# Design review of a nanobody against Helicobacter TsaE

The starting design is a 116-residue nanobody that sits on a largely helical patch of its target, the Helicobacter tRNA threonylcarbamoyladenosine biosynthesis protein TsaE. Nothing here is measured: every structure and every outcome is a computed prediction.

Target sequence: MRLQASLENLGPVLESLHAKIASHPLPLVFLLQGDLASGKTTLVQRFCAALNAPHATSPTFSLLHTYQAPKFNIYHYDFYLKSLPELVALGVLEHLELEGVHFVEWGGGLKEMLIQAGFKVCVVGLTRLDQDRLYEIVDG

Starting design: QLQLVESGGGLVQAGGSLRLSCTASGSTGTMGWFRQGPGKEREFVAVITRRFGIIYYVDSVKGRFTISRDNAKNTLYLQMNSLKSEDTAVYYCAAVERGEELQIYWGKGTRVTVSS

Backbone model:
């Protein structure tokens, strides 16, 4: 699926994410792909805000933000400037097994491993256009 | 404090095999193996998660090493086949304590020496 939207009007994109959540068992992993400033963090923040999901403290894992929504927990990971072996050493894979919805920024190296292990993965590609962004949402 | 004890290291000829074990004093989440060769930094070797059994290896050991775990015995294994001199290192067991908080614990290591 491809959607063009501005950052001020993400409603259709959020609806597409909810459709994927409704059609997949949890845990579900959204791998967010896009260059710096492509809007990955904003998309997650808007998704959480639309659910009125309060942020919960991540006590020992500074690369993870947890949000509590009525139907599921939301986990947001930002692996910017972290290598895959470094992420493995921090035990990040243990968190990806938690029941809930997972948004992963900069986790492209995990895609094939997660799919082969039987995780439900959707890839969300964000491409910056002149005034809008292109959102591509596909099952991995 | 979670404690990890490695065993199974030793001297082996190139092309040979060794099996490492690591026993944890309590229940663990993700477990893995790291190694430190002479004059080198500690590097990742392999990892296995508890719930789904996700396994990942560093490229240099794929097809030669097999990681596994026995959750009932709190024990992690590393079967090392087709050993090379480059595999010479102190091998360290690592584990994440079971729970939402990530606390990584390390063993004291077991030495593997691969002679040519």
């Amino acid at each position: 699926m491809r959607l063009q939207a501005s950052l001020e009007n993400l409603g259709p994109v959020l609806e597409s994410l909810h459709a994927k959540i409704a059609s997949h068992p949890l845990p579900l992993v959204f791998l967010l792909q896009g260059d710096l400033a492509s809007g990955k963090t904003t998309l997650v923040q808007r998704f959480c805000a639309a659910l009125n999901a309060p942020h919960a403290t991540s006590p020992t894992f500074s690369l993870l933000h947890t949000y509590q929504a009525p139907k599921f927990n939301i986990y947001h990971y930002d692996f910017y400037l972290k290598s895959l072996p470094e992420l493995v050493a921090l035990g990040v894979l243990e968190h990806l097994e938690l029941e809930g919805v997972h948004f992963v920024e900069w986790g492209g190296g995990l895609k094939e491993m997660l799919i082969q292990a039987g995780f439900k993965v959707c890839v969300v590609g964000l491409t910056r256009l002149d005034q809008d962004r292109l959102y591509e949402i596909v099952d991995g | 404090q979670l404690q990890l004890v490695e065993s199974g290291g030793g001297l082996v000829q190139a092309g040979g095999s060794l099996r490492l074990s690591c026993t944890a004093s309590g229940s663990t989440g993700t477990m893995g193996w790291f190694r430190q060769g002479p004059g080198k930094e500690r590097e990742f070797v392999a990892v296995i998660t508890r719930r789904f059994g996700i396994i990942y290896y560093v490229d240099s050991v794929k097809g030669r090493f097999t990681i596994s775990r026995d959750n009932a015995k709190n024990t992690l294994y590393l079967q090392m086949n087709s050993l090379k001199s480059e595999d010479t290192a102190v091998y360290y067991c690592a584990a994440v304590e079971r729970g939402e908080e990530l606390q990584i614990y390390w063993g004291k290591g077991t030495r593997v020496t691969v002679s040519s």

Numbering runs sequentially along each chain and follows no antibody scheme. On the nonpolar part of the site, binder Phe34 rests on target Ala89, binder Phe44 and Val47 on target Val88, and binder Ile104 on target Leu90. Binder Ile54 meets target Ala117 and Phe119, binder Tyr56 meets target Met113, and binder Leu102 lies against target Phe61, Gly91 and His95. On the acidic part, binder Thr30 hydrogen-bonds to target Glu94 through both backbone and side chain. Target Glu97 takes a hydrogen bond from binder Thr49 and lies against binder Phe52. All substitutions below are in the binder.

Mutant 1. Given p.Thr30Arg and p.Arg51His, the mutant is expected to bind less well than the starting design. Binder Thr30 had bonded to target Glu94, while binder Arg51 only grazed target Glu97, Leu98 and Glu99. The mutant cannot be placed reliably, so its contacts are unknown. Arginine may be too bulky at position 30 despite the nearby acid, but either substitution could be responsible.

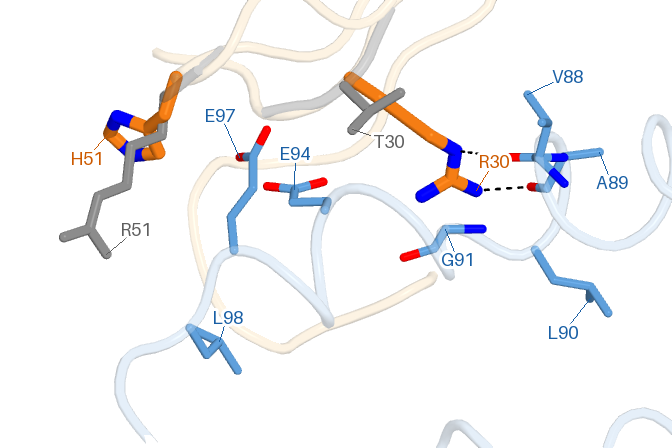
The p.Thr30Arg and p.Arg51His sites near target Glu94 and Glu97, with old side chains gray, new ones orange and target residues blue. Throughout, dashed lines are the polar contacts of just the one model drawn; a bond that most other predictions lack is treated as absent in the text.

Mutant 2. With p.Glu100Pro, predicted engagement with the target remains steady. Glutamate and proline both just brush target His95, so there is apparently little to lose. The starting design is kept.

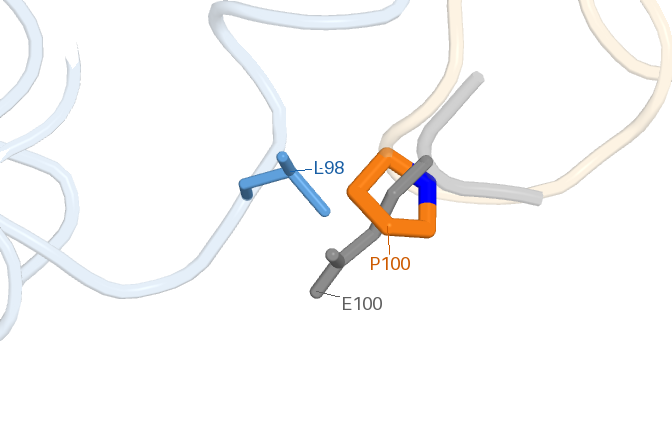
The p.Glu100Pro site with target Leu98.

Mutant 3. For p.Thr49Ser, p.Arg98Ala and p.Glu100Pro, the model predicts an interface of about the same strength. Serine keeps the hydroxyl at binder position 49, and with it the hydrogen bond to target Glu97. Binder position 98 has no lasting contact before or after. Binder Pro100 gains a backbone-to-backbone hydrogen bond with target Thr60, to no evident benefit, and nothing is carried forward.

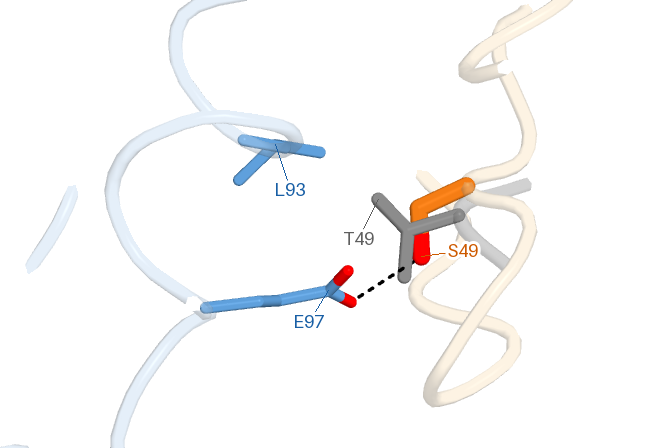
The p.Thr49Ser site with target Leu93 and Glu97.

Mutant 4. Given p.Gly29Trp, p.Thr49Ser and p.Arg50Val, the mutant is expected to surpass the starting design in binding. Binder Trp29 lies against target Glu94, which glycine hardly reached. Binder Ser49 lacks the old bond to target Glu97, and binder Val50 loses arginine's faint contact with both glutamates. The pose shifts: binder Arg51 forms a salt bridge with target Glu97, binder Phe44 and Val47 reach target Ala89, and binder Ile54 leaves target Ala117 and Phe119. The gain may come from this reseating as a whole. All three substitutions enter the best design so far.

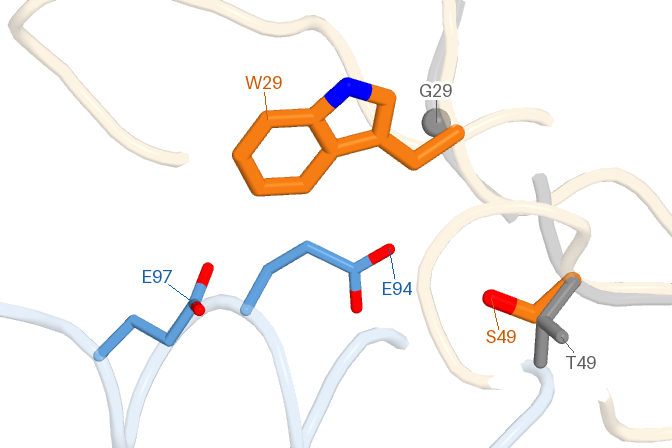
The p.Thr49Ser and p.Gly29Trp sites with target Glu94 and Glu97, the two binders superimposed.

Mutant 5. The p.Thr30Ser mutant's modelled engagement holds level with the best design so far. The hydrogen bonding at this position moves from target Glu94 to the backbone of target Val88 and Ala89, suggesting that a small hydroxyl residue has a choice of partners. Elsewhere, binder Trp29 gains target His95 and Leu98, while binder Phe34 and Phe44 lose target Ala89. Threonine stays.

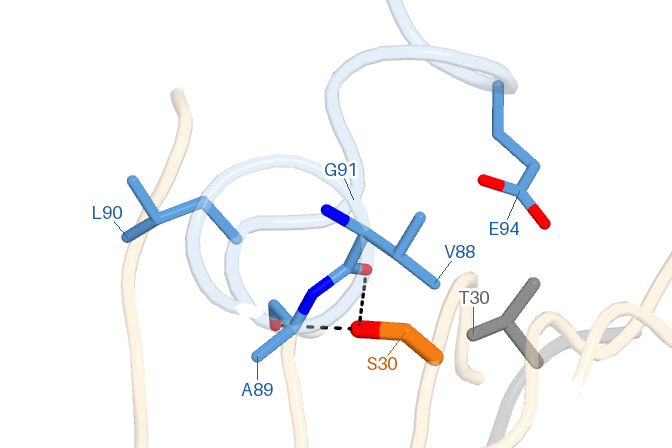
The p.Thr30Ser site with target Val88, Ala89 and Glu94.

Mutant 6. The model predicts that p.Thr30Leu greatly weakens the interface. Leucine has no hydroxyl to offer target Glu94, and no dependable pose emerges. Since serine is tolerated, this single substitution suggests that the position needs small size, hydrogen bonding or both. It is dropped.

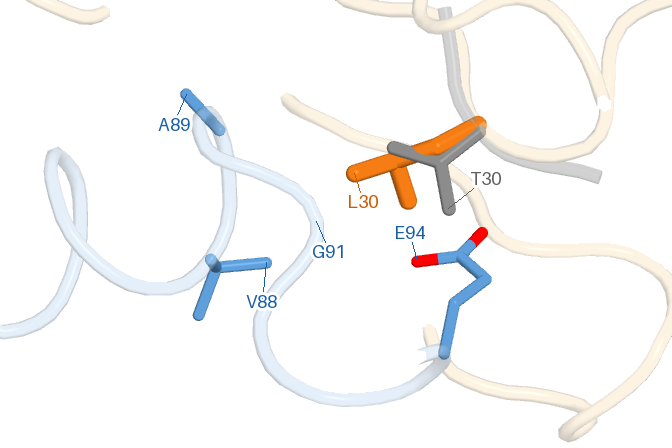
The p.Thr30Leu site with target Val88, Gly91 and Glu94.

Mutant 7. Given p.Ile104Gln, the mutant is expected to bind better than the best design so far, and it takes over that role. Isoleucine lay against target Leu90, whereas glutamine only skims target Ala89, so the local contacts do not explain the gain. A wider adjustment may contribute: binder Trp29 reaches target Leu98, and binder Thr30 trades its bond to target Glu94 for one to the target Val88 backbone while settling against target Gly91.

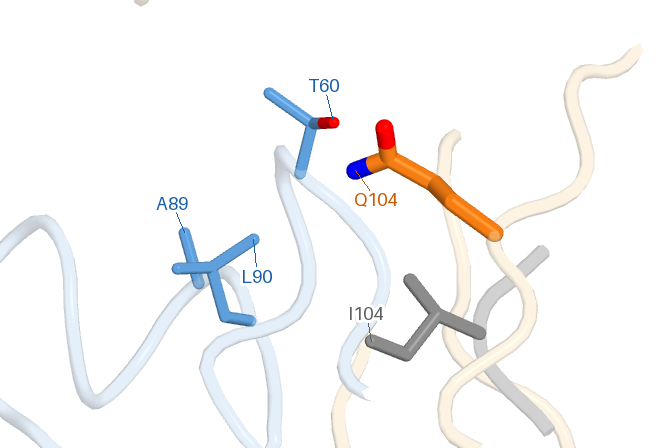
The p.Ile104Gln site with target Thr60, Ala89 and Leu90.

Mutant 8. With p.Thr30Ser, p.Glu97Leu and p.Glu100Pro, predicted engagement fades. Binder Ser30 bonds to the target Ala89 backbone but lacks threonine's packing. Binder Glu100 now bonds to target Tyr75 in the best design so far, and proline gives that up. The binder's own position 97 makes no lasting contact either way. Binder Arg51 also loses a bond to the target Ala117 backbone, so several small losses may add up. The set is not kept.

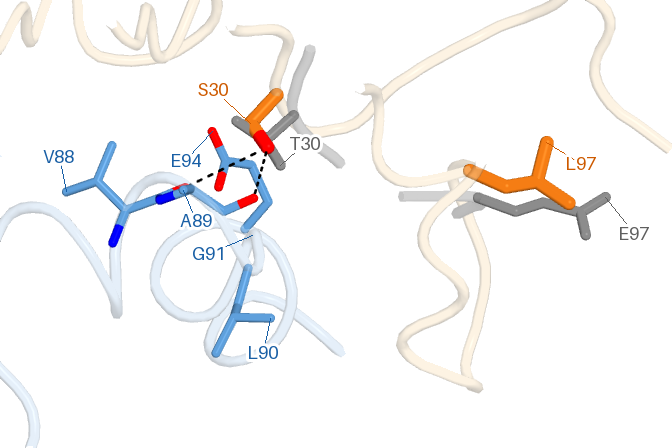
The binder's p.Thr30Ser and p.Glu97Leu sites with target Val88, Ala89 and Gly91.

Mutant 9. For p.Thr30Phe and p.Leu102Ile, the model predicts a much weaker interface, and neither is kept. Binder Thr30 had fitted against target Ala89 and Gly91, and binder Leu102 against target Leu64, Val92 and His95. The mutant has no trustworthy placement. Crowding at position 30 would agree with mutant 6, although the isoleucine may share the blame.

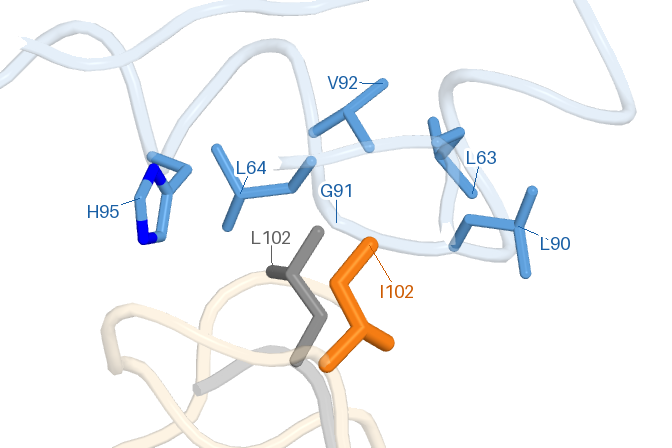
The p.Leu102Ile site with target Leu64, Val92 and His95, the two binders superimposed.

Mutant 10. Given p.Glu100Pro alone, the mutant is expected to equal the best design so far in binding. Proline loses the hydrogen bond and packing with target Tyr75 but keeps the backbone hydrogen bond to target His95. The tyrosine contact therefore seems dispensable, though glutamate is retained.

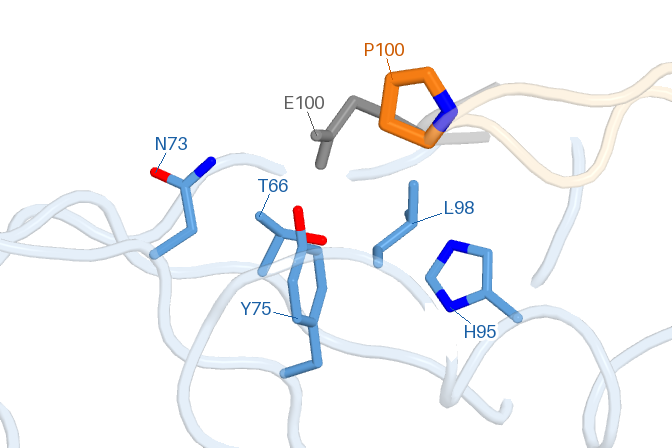
The p.Glu100Pro site with target Tyr75 and His95.

Mutant 11. With p.Trp29Leu, p.Thr30Tyr and p.Arg51Leu, modelled engagement falls sharply. The set removes the tryptophan lying across target Glu94, His95 and Leu98, the threonine bonded to the target Val88 backbone, and the arginine paired with target Glu97. No reliable pose remains to separate these effects. Bulk at position 30 and the lost charge are both plausible causes, and the set is discarded.

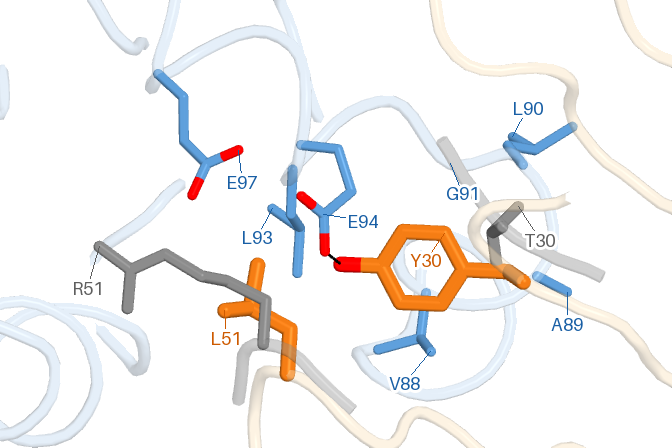
The p.Thr30Tyr and p.Arg51Leu sites with target Val88, Glu94 and Glu97.

Mutant 12. The model predicts that p.Ile48Leu, p.Ile54Thr and p.Leu102Ile weaken the interface. Binder position 48 loses a marginal contact with target Val88, and binder Thr54 gives up isoleucine's firmer one. Binder Ile102 meets target Leu90 and His95 but no longer target Leu64 or Val92. Binder Thr30 and Arg51 also lose their bonds to the target backbone. Poorer nonpolar fit is a reasonable reading, and none of the three is kept.

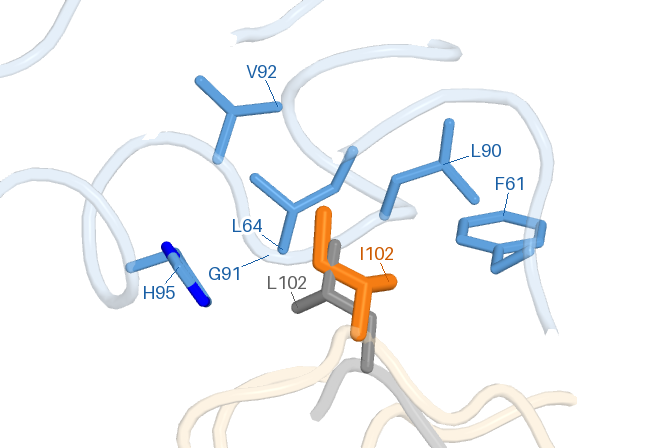
The p.Leu102Ile site with target Leu64, Leu90, Val92 and His95.

Mutant 13. Given p.Ile54Val and p.Glu100Pro, the mutant is expected to bind about as well as the best design so far, which stands. The shorter valine scarcely reaches target Val88, and proline again keeps only the backbone bond to target His95. Close packing at binder position 54 appears not to be essential.

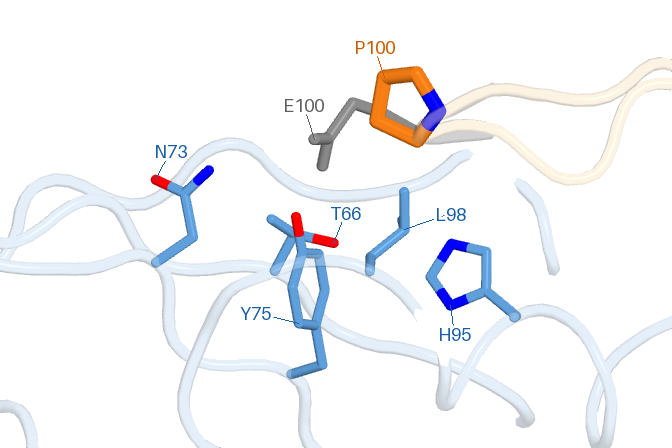
The p.Glu100Pro site with target Asn73, Tyr75 and His95.

Mutant 14. With p.Thr28Val and p.Glu100Pro, predicted engagement declines, and the pair is dropped. Binder position 28 has no persistent target contact with either side chain, and proline behaves as in mutant 10. Nearby, however, binder Thr30 loses its hold on target Val88 and Gly91. Because proline alone is neutral, the valine is the likelier cause, perhaps by altering the shape of its loop.

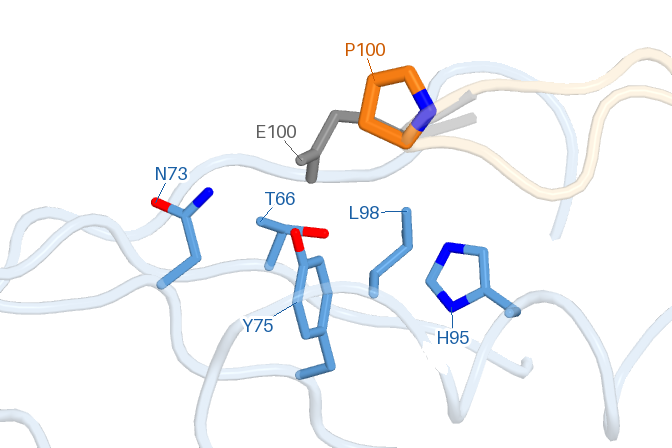
The p.Glu100Pro site with target Tyr75, His95 and Leu98.

Mutant 15. For p.Ile48Leu, p.Ser49Phe and p.Leu102His, the model predicts a far weaker interface. Beforehand, binder Ile48 grazed target Val88, binder Ser49 bonded to target Glu94, and binder Leu102 nestled among target Leu64, Val92 and His95. The mutant finds no credible pose and is set aside. A large ring replacing a small hydroxyl, or a polar ring in a mostly nonpolar site, could each account for this.

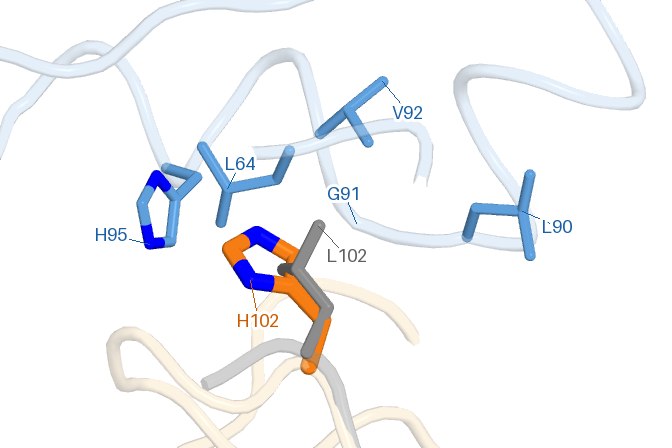
The p.Leu102His site with target Leu64, Val92 and His95, the two binders superimposed.

Mutant 16. Given p.Trp29Asp and p.Tyr56Asp, the mutant is expected to surpass the best design so far in binding, and both are carried forward. The local contacts do not explain why. Binder Asp29 loses tryptophan's packing and brings a like charge near target Glu94, while binder Asp56 keeps target Pro85 but loses target Leu84 and Val88. Shedding two large rings may let the nanobody seat differently: binder Phe34 gains target Ala89 and Leu90, and binder Thr30 returns its hydrogen bond to target Glu94, which binder Ser49 releases.

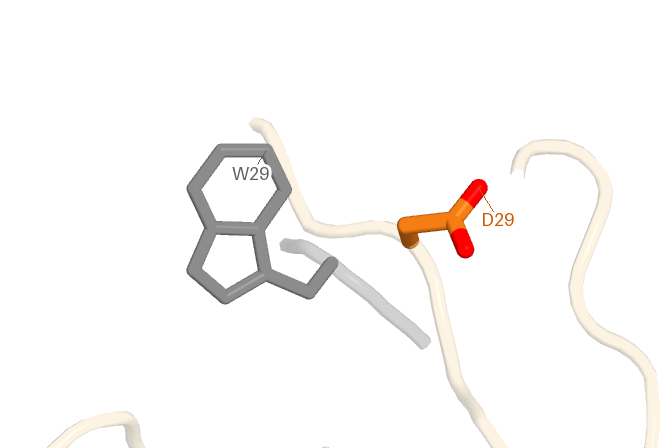
The p.Trp29Asp site, with the two binders superimposed and no target residue near enough to draw.

Mutant 17. With p.Ile54Phe, p.Asp56Ala and p.Arg98Glu, modelled engagement fades. Binder Phe54 adds target Pro85 to the contacts with target Val88 and Met113, and binder Ala56 still touches that proline. Binder Arg98 had formed a salt bridge with target Glu97, whereas the new glutamate lies against target Glu94 and faces target Glu97 with a like charge. This reversal is the likeliest cause, though it is not tested alone. The set is not kept.

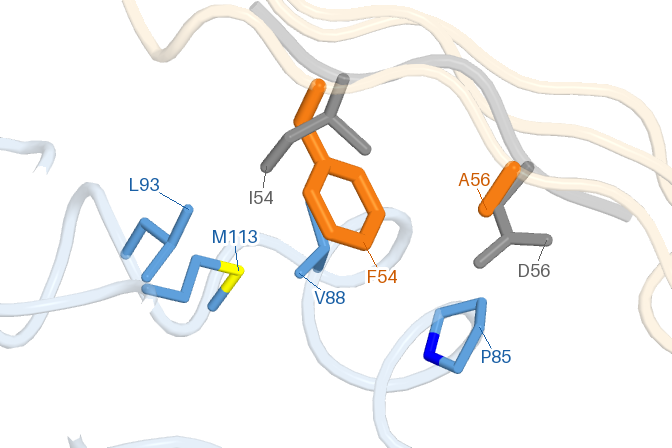
The p.Ile54Phe and p.Asp56Ala sites with target Pro85, Val88 and Met113.

The best design overall is mutant 16, which differs from the start by p.Gly29Asp, p.Thr49Ser, p.Arg50Val, p.Tyr56Asp and p.Ile104Gln. It is predicted to bind far better than the starting design, with a confidently modelled interface.

Final design: QLQLVESGGGLVQAGGSLRLSCTASGSTDTMGWFRQGPGKEREFVAVISVRFGIIDYVDSVKGRFTISRDNAKNTLYLQMNSLKSEDTAVYYCAAVERGEELQQYWGKGTRVTVSS

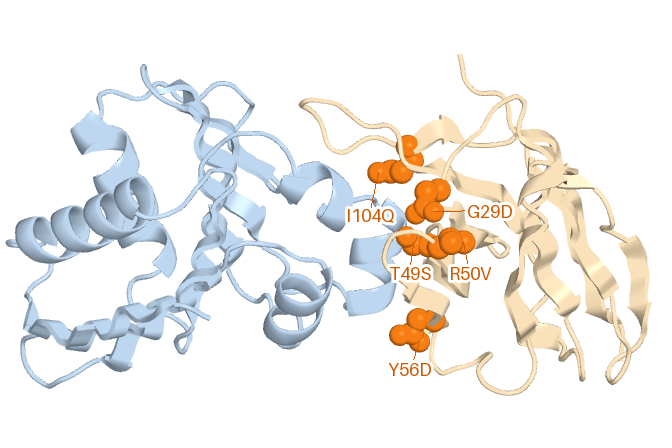
The whole final complex, with the target pale blue, the binder pale orange and side chains that differ from the start as orange spheres.

The predictions favor a binder that covers the target's nonpolar surface between Pro85 and Leu93 and offers polar partners to the glutamates beside it. Hydrophobic side chains at binder Phe34, Phe44 and Val47 cover target Pro85, Val88, Ala89 and Leu90. Binder Phe52 reaches target Leu93, Ala117 and Phe119, and binder Leu102 fits against target Leu63, Gly91, Val92 and His95. Binder Arg51 and Arg98 both pair with target Glu97, and binder Thr30 bonds to target Glu94.

The clearest predicted preferences are for threonine or serine at binder position 30 and for glutamine over isoleucine at binder position 104, where it ends up bonded to the target Leu90 backbone. Binder position 100 tolerates proline and position 54 valine, while positions 29 and 56 need no aromatic ring. Above all, the predictions argue against a large residue at binder position 30. Less firmly, because these substitutions appear only in combination, they also argue against bulk at binder position 49, replacing binder Thr28 or Leu102, and losing either arginine once it is paired with target Glu97.